Mutating a minibinder against a Flavobacterium DUF6686 family protein

The target, a DUF6686 family protein from Flavobacterium, or possibly one domain of it: MKCNHVLLKETENGQLVYIKKEDRYQLSYKNLNFSLSHLELDTLYNYLICIDAEYWEEEYKNSIYKRKIPIPTTQKNFIILLDQFELIELQYLLSIVIKAETGRKIVINLPFFWN

The starting 72-residue minibinder: DDPEEAKRFVTMFELMIRQAEAAPIFGPGSARKALRHVRKQLREMRRVVDSREVRRIVDAFLRELDSLIRER

Computed backbone of the complex, before any changes:
């Protein structure tokens, strides 16, 4: 029987694992853990690649917060802060292509959308 | 012409607005500035988008952004 957990991407600070029996993805990044459907993964990836990190870093360069890029959550009083390196690392971890032939809609990686 | 693509754009634009609305942690006036930046991004996207449906969605969000910015 094949392993239920499939490592898809890995960096020094995180990993993306596909869980076959649940048809879900586990994104682990530092002390954060996200359980994602492939639609949620696609949505998160497309959102992260469209963030204008330069705006946030420049606009708040004098802020007391070292991490200047806010990522909203479903809780309005809970925000994740990233720096630019962390944003790029998460973009890499989430960069996958899922073909429709496996029973999932093909999701085109959008890193070139704003070329 | 792909209804799933349209939904992804709607979700993305909603998240961009929610990100801007998180900006007050950085001080007063930050949300208004961030909303104006989102509006700029959508205006730039509108110029290059081929899809009439996506352009219509962008136009709807631009109207919402104008309203949100006036309220601040």
């Amino acid at each position: 029987m094949k392993c239920n957990h499939v490592l898809l991407k890995e960096t020094e600070n995180g990993q993306l694992v596909y869980i076959k029996k649940e048809d879900r993805y586990q994104l682990s990044y530092k002390n954060l853990n996200f359980s994602l459907s492939h639609l949620e993964l696609d949505t998160l990836y497309n959102y992260l690649i469209c963030i204008d990190a330069e705006y946030w870093e420049e606009e708040y360069k004098n802020s007391i917060y070292k991490r200047k890029i806010p990522i909203p959550t479903t809780q309005k009083n809970f925000i994740i802060l990233l720096d630019q390196f962390e944003l790029i690392e998460l973009q890499y971890l989430l960069s996958i292509v899922i073909k429709a032939e496996t029973g999932r809609k093909i999701v085109i990686n959008l890193p070139f959308f704003w070329n | 012409d792909d209804p799933e693509e349209a939904k992804r754009f709607v979700t993305m634009f909603e998240l961009m607005i929610r990100q801007a609305e998180a900006a007050p942690i950085f001080g007063p006036g930050s949300a208004r500035k961030a909303l104006r930046h989102v509006r700029k991004q959508l205006r730039e996207m509108r110029r290059v988008v081929d899809s009439r449906e996506v352009r219509r969605i962008v136009d709807a969000f631009l109207r919402e952004l104008d309203s949100l910015i006036r309220e601040r």

The site is a largely aromatic and aliphatic surface, formed by the target's helical Tyr47, Cys50, Tyr55, Trp56 and Tyr60 and its strand residues Pro70, Pro72, Ile79 and Leu81. The binder's first helix lays Met12, Leu15, Gln19, Ala23 and Phe26 along this surface, while its second reaches the target's Asp52, Tyr55, Glu59 and Tyr60. The structures are computed, and each effect on binding is a judgment of the modelled interface, never a measurement. Every step mutates the template, meaning the best design so far.

1. A34P is predicted to be harmless, though no improvement, so the template stays. In the binder's second helix, Ala34 packs against the target's Trp56 and makes a backbone hydrogen bond to Tyr55. Proline keeps the packing but loses the bond. The binder's Phe26 meanwhile picks up the target's Ile79 and Leu81, which may offset the loss.

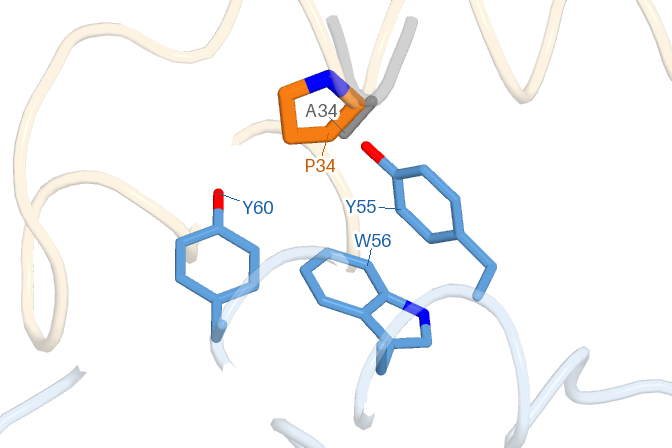
A34P near the target's Tyr55, Trp56 and Tyr60, with the old side chain gray, the new one orange and target residues blue. Throughout, dashed lines are the polar contacts of just the one model drawn; only those that persist from model to model count as bonds in the text.

2. With L15F, predicted affinity is higher, and the variant becomes the template. This first-helix position packs on the target's Tyr47 both before and after. With the partner unchanged, the likely explanation is that an aromatic ring offers the tyrosine a broader nonpolar face than leucine does.

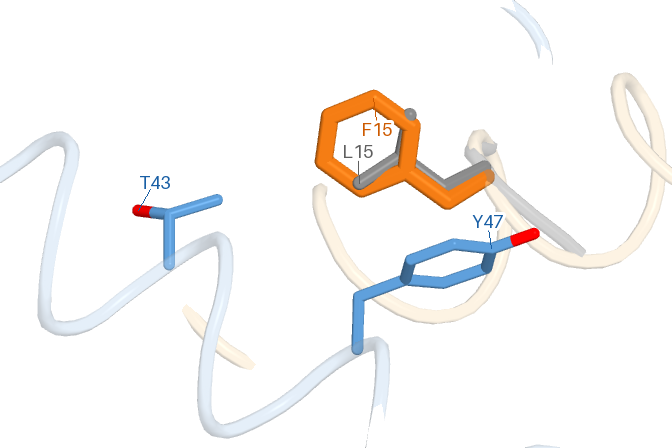
L15F beside the target's Thr43 and Tyr47.

3. I25F makes the modelled interface deteriorate and is dropped. Late in the first helix, Ile25 touches the target's Tyr65 in this template, and phenylalanine adds Ile79 and Leu81. However, the binder's Ser30 loses its hydrogen bond to the target's Tyr60. The larger ring may disturb the local fit, though the contacts give no firm explanation.

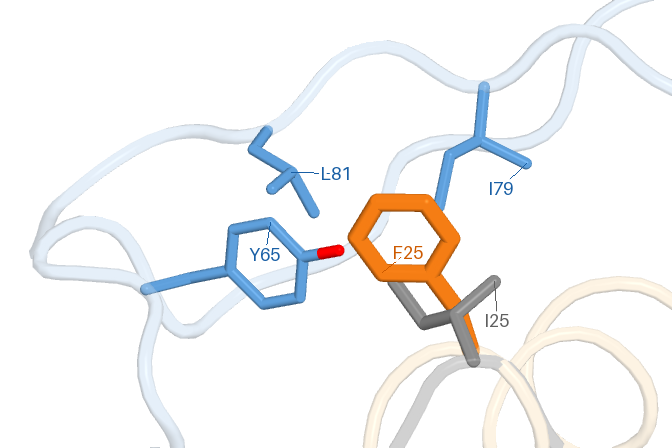
I25F with the target's Tyr65, Ile79 and Leu81.

4. A20V is predicted to be very harmful, and the template is unchanged. Ala20, in the first helix, only grazes the target's Trp56, yet with valine there is no reliable placement of the binder. There may be no room for a branched side chain, and valine is also a poorer helix former.

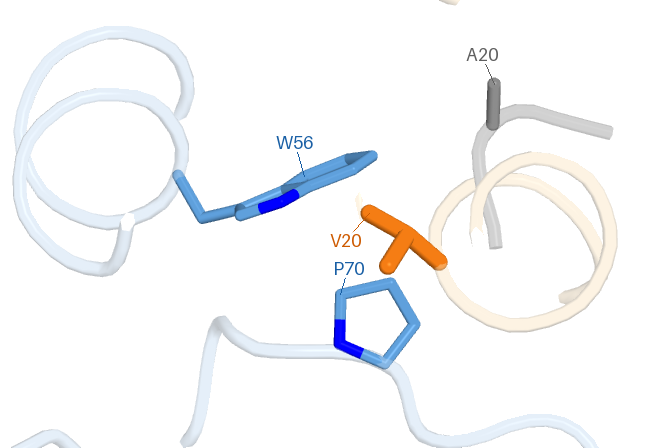
A20V laid onto the earlier design's pose, near the target's Trp56 and Pro70.

5. V10A/T11R/M45L improves the modelled interface, and all three mutations carry forward. In the first helix, position 10 has no consistent target partner either way, and position 11 trades a glancing contact with the target's Thr43 for one with Tyr47. In the second, Leu45 reaches the target's Phe112, where methionine had no lasting contact. That hydrophobic packing could help, but no mutation can be credited alone. The gain comes despite the binder's Ser30 losing its hydrogen bond to Tyr60 and its His37 no longer packing on Asp52.

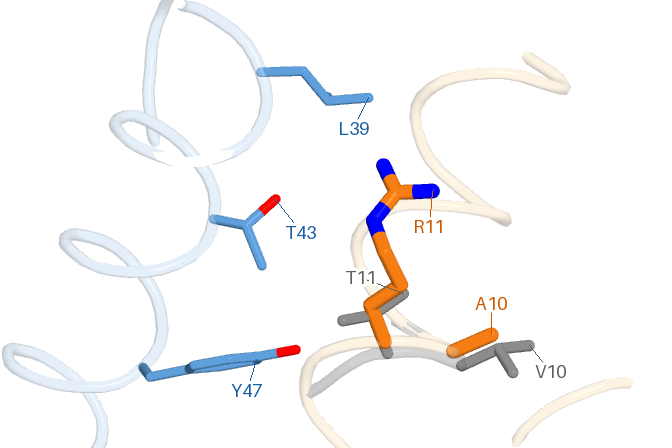
T11R and V10A near the target's Leu39, Thr43 and Tyr47.

6. Predicted affinity is much lower with A23F, which is discarded. Ala23 of the first helix sits against the target's Trp56, whereas phenylalanine finds no stable partner. The binder's Phe26 also loses Trp56 and its Phe15 loses Ile51, while its Gln19 gains a hydrogen bond to Tyr47. A ring probably cannot fit where the methyl group does, and so displaces its neighbours.

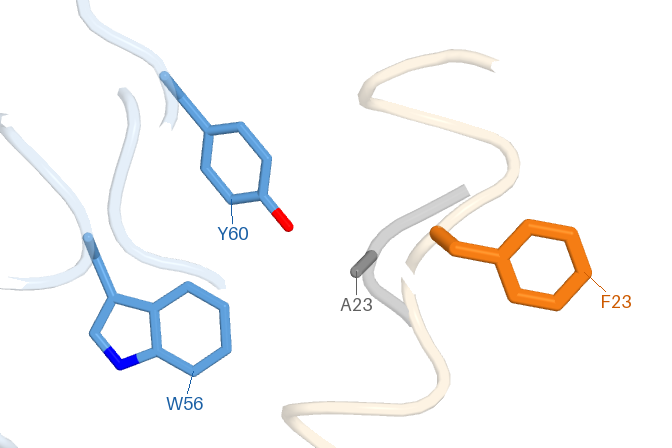
A23F beside the target's Trp56 and Tyr60.

7. K33R is predicted to be harmful, so lysine stays. From the second helix, Lys33 both packs against the target's Glu59 and forms a salt bridge with it. Arginine preserves the bridge but not the packing, suggesting that the fit of the side chain matters as well as its charge.

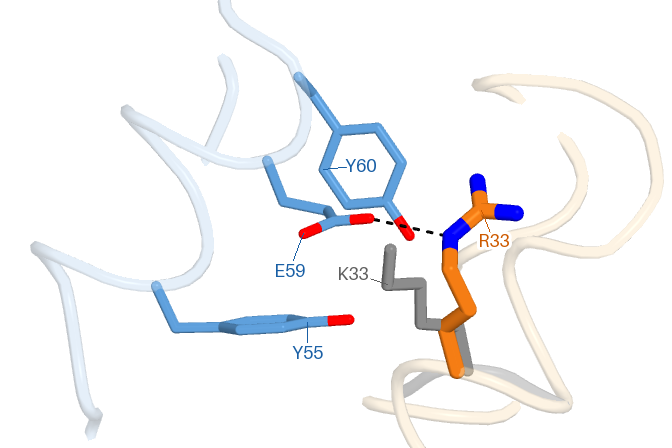
K33R with the target's Tyr55, Glu59 and Tyr60.

8. For E44R, predicted affinity is higher, giving a new template. Glu44 in the second helix has no regular target contact, and arginine just brushes the target's Trp114 and terminal Asn115. A positive charge may suit the nearby indole ring and chain end better than a negative one, but such faint contacts leave the reason uncertain.

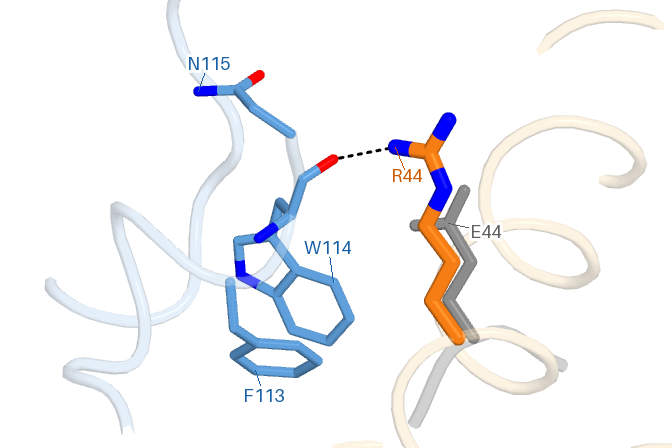
E44R near the target's Phe113, Trp114 and Asn115.

9. The modelled interface deteriorates with Q41W, which is not kept. Gln41, in the second helix, lightly touches the target's Asp52, Phe113 and Trp114. Tryptophan packs on Leu110, Phe113 and Trp114, and further contacts appear, including the binder's His37 against Trp114. These additions do not explain the result, but they show that more packing need not mean a better design.

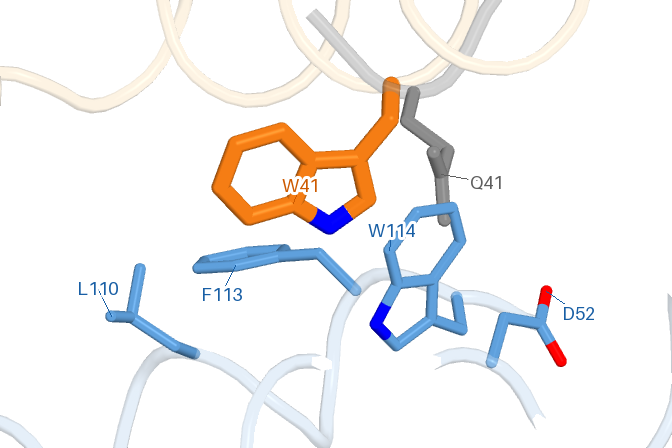
Q41W among the target's Asp52, Leu110, Phe113 and Trp114.

10. F26M leaves predicted affinity far lower, and the template stands. At the end of the first helix, Phe26 nestles among the target's Trp56, Tyr60, Tyr65, Lys68 and Pro70. Methionine holds on to only Tyr60 and Lys68. A thin, flexible chain apparently cannot replace a flat ring in this pocket of aromatics and proline.

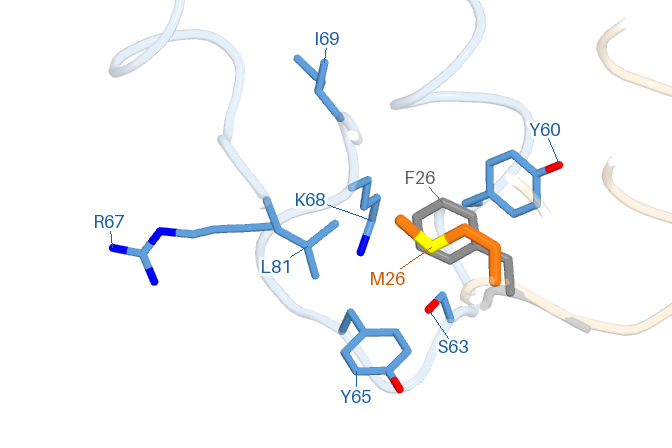
F26M with target residues including Tyr60, Tyr65, Lys68 and Leu81.

11. Q19A/A23P/F26M is predicted to be strongly harmful and is set aside. All three lie in the first helix. Ala19 retains the target's Pro70 and Pro72 but gives up glutamine's packing on Ile51 and Trp56 and its hydrogen bond to the Pro70 backbone. Pro23 loses Trp56, and Met26 touches only Tyr60 and Leu81. The binder shifts, with its Arg8 forming a salt bridge to the target's Asp42. F26M is already costly alone, so the other mutations' shares are unclear.

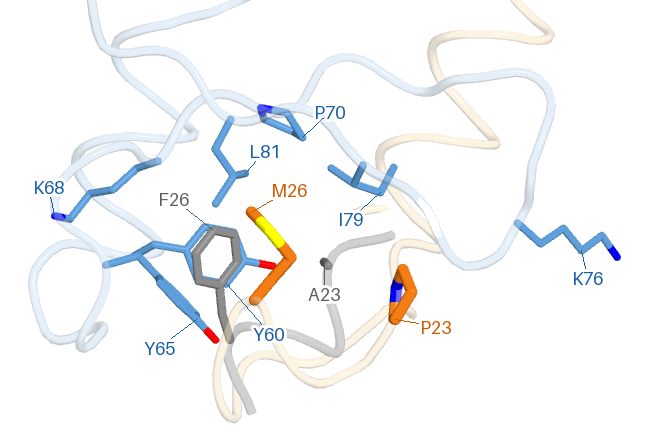
F26M and A23P with target residues including Tyr60, Tyr65, Pro70 and Leu81.

12. A34P, now on the updated template, is predicted to be harmful and is left behind. As in step 1, proline still packs on the target's Trp56, the backbone hydrogen bond to Tyr55 goes, and the binder's Ser30 comes off Tyr60. Such similar local changes do not explain the different outcome; tolerance of proline seems to depend on the rest of the binder.

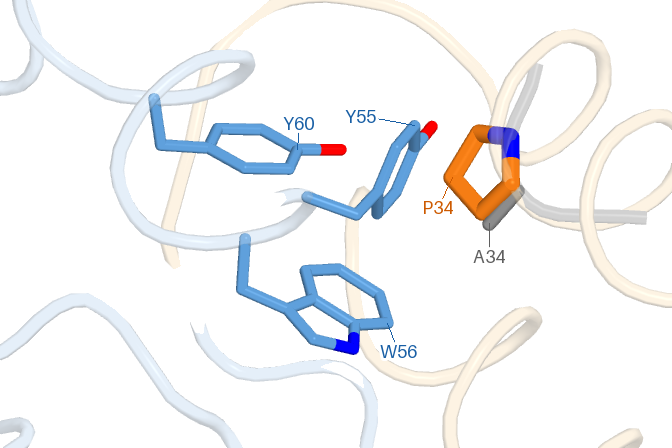
A34P beside the target's Tyr55, Trp56 and Tyr60.

13. With Q19A alone, the modelled interface deteriorates sharply, so glutamine stays. Alanine again keeps the target's Pro70 and Pro72 while losing Ile51, Trp56 and the hydrogen bond to the Pro70 backbone. The binder's Phe15 also slips off Ile51, and its Phe26 off Pro70. Glutamine probably anchors the helix, filling space while its amide satisfies a backbone carbonyl in otherwise nonpolar surroundings.

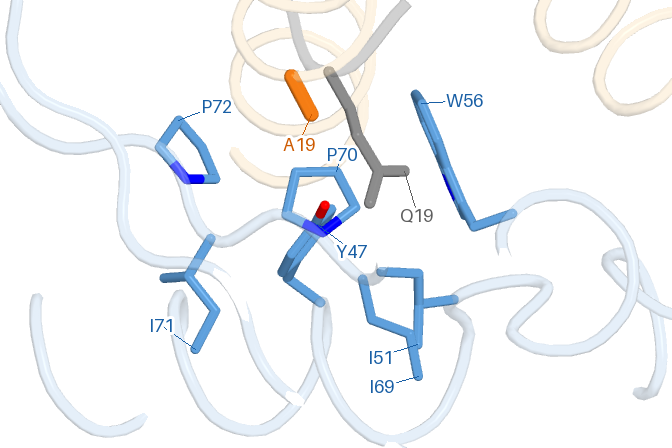
Q19A with target residues including Ile51, Trp56, Pro70 and Pro72.

14. Predicted affinity is far lower for F9Y/A34P/L45M, and none of the mutations is kept. Tyr9 in the first helix skims the target's Leu110, where phenylalanine had no persistent contact. Pro34 again forfeits the hydrogen bond to Tyr55. Position 45 moves from the target's Phe113, leucine's partner in this template, to Trp114. The drop exceeds that for A34P alone, so the other mutations probably contribute, singly or together.

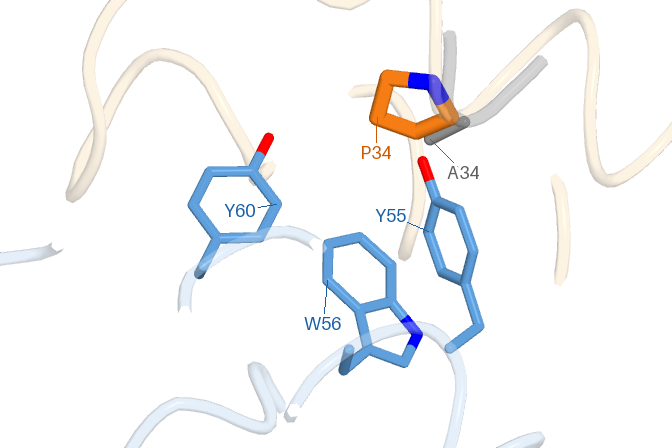
A34P near the target's Tyr55, Trp56 and Tyr60.

15. A23G/I25L/A34G is predicted to be severely harmful and goes no further. In the template, both alanines rest on the target's Trp56, and Ile25 packs on Ile79 and Leu81. The variant has no dependable pose, so its contacts cannot be read. Glycine removes the methyl groups and tends to loosen helices, a plausible cause that cannot be separated from the leucine's effect.

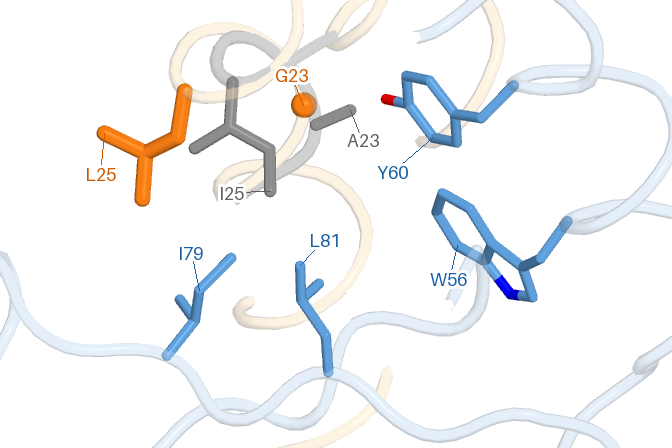
I25L and A23G with the target's Trp56, Tyr60, Ile79 and Leu81.

16. Under R8Q/F9L/Q41N the modelled interface deteriorates greatly, and the template holds. Early in the first helix, positions 8 and 9 previously had no consistent partners; now Gln8 grazes the target's Glu40 and Leu9 packs on Leu39 and Thr43. Asn41 leaves the target's Asp52, Phe113 and Trp114 to pack on Tyr47 and Cys50 and hydrogen-bond to the Tyr47 backbone. The binder has shifted, apparently to a poorer fit, and no single mutation can be blamed.

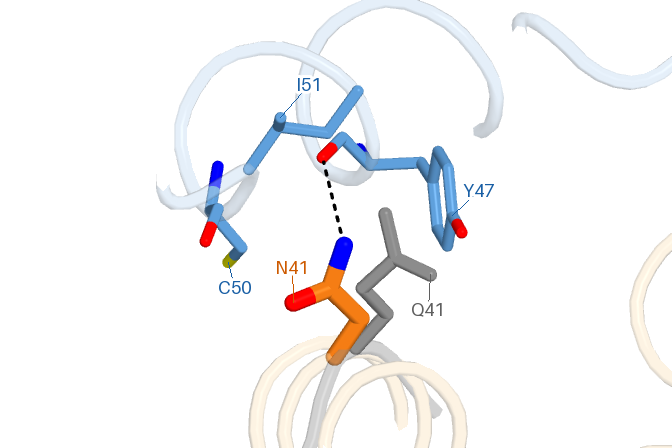
Q41N with the old binder laid onto the new pose, near the target's Tyr47, Cys50 and Ile51.

17. F15L/R18N/S30E gives lower predicted affinity and is not adopted. Phe15 by now spans the target's Tyr47, Cys50, Ile51 and Pro72, while leucine reaches only Tyr47. One turn along, Asn18 scarcely meets Pro72, on which arginine packed. In the second helix, Glu30 adds a hydrogen bond to the target's Tyr60, but the binder's Ala34 loses its bond to Tyr55. The smaller footprint at position 15 agrees with step 2, although the mutations are not separated here.

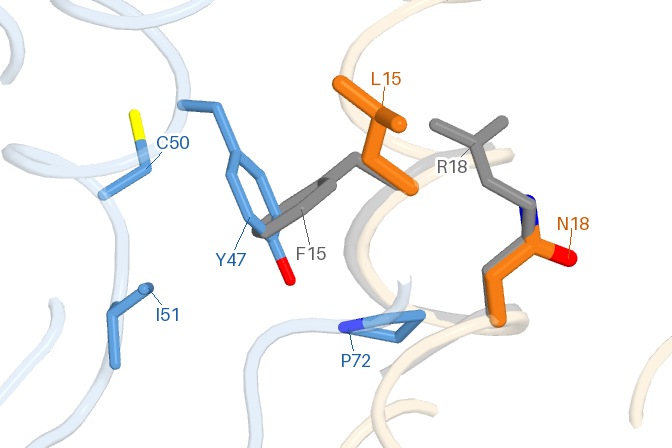
F15L and R18N with the target's Tyr47, Cys50, Ile51 and Pro72.

The best design is the template from step 8, carrying V10A/T11R/L15F/E44R/M45L. Its interface is confidently modelled and predicted to be far better than the starting one.

Its sequence: DDPEEAKRFARMFEFMIRQAEAAPIFGPGSARKALRHVRKQLRRLRRVVDSREVRRIVDAFLRELDSLIRER

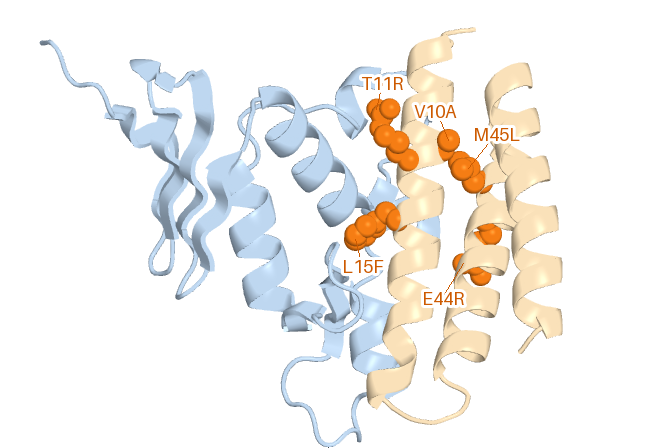
The final complex, target pale blue and binder pale orange, with side chains that differ from the start as orange spheres.

For this target, the predictions favor a first helix with phenylalanine at position 15 over the target's Tyr47, glutamine at 19 bonding to the Pro70 backbone, and phenylalanine at 26 in the pocket lined by Trp56, Tyr60 and Tyr65. Near the target's Trp56, they favor alanine at binder positions 20 and 23 and, less strictly, 34. Around this core, isoleucine is preferred to phenylalanine at 25, lysine to arginine at 33 opposite the target's Glu59, and arginine to glutamate at 44. Leucine at 45 meets the target's C-terminal aromatics, though its own contribution is not isolated.

The changes to avoid, on these predictions, are trimming Gln19 or Phe26, crowding positions 20 and 23, and putting tryptophan at 41. Proline or glycine at the alanines facing Trp56 never yields a predicted gain, and extra contacts at the edge are no guarantee of a better modelled fit.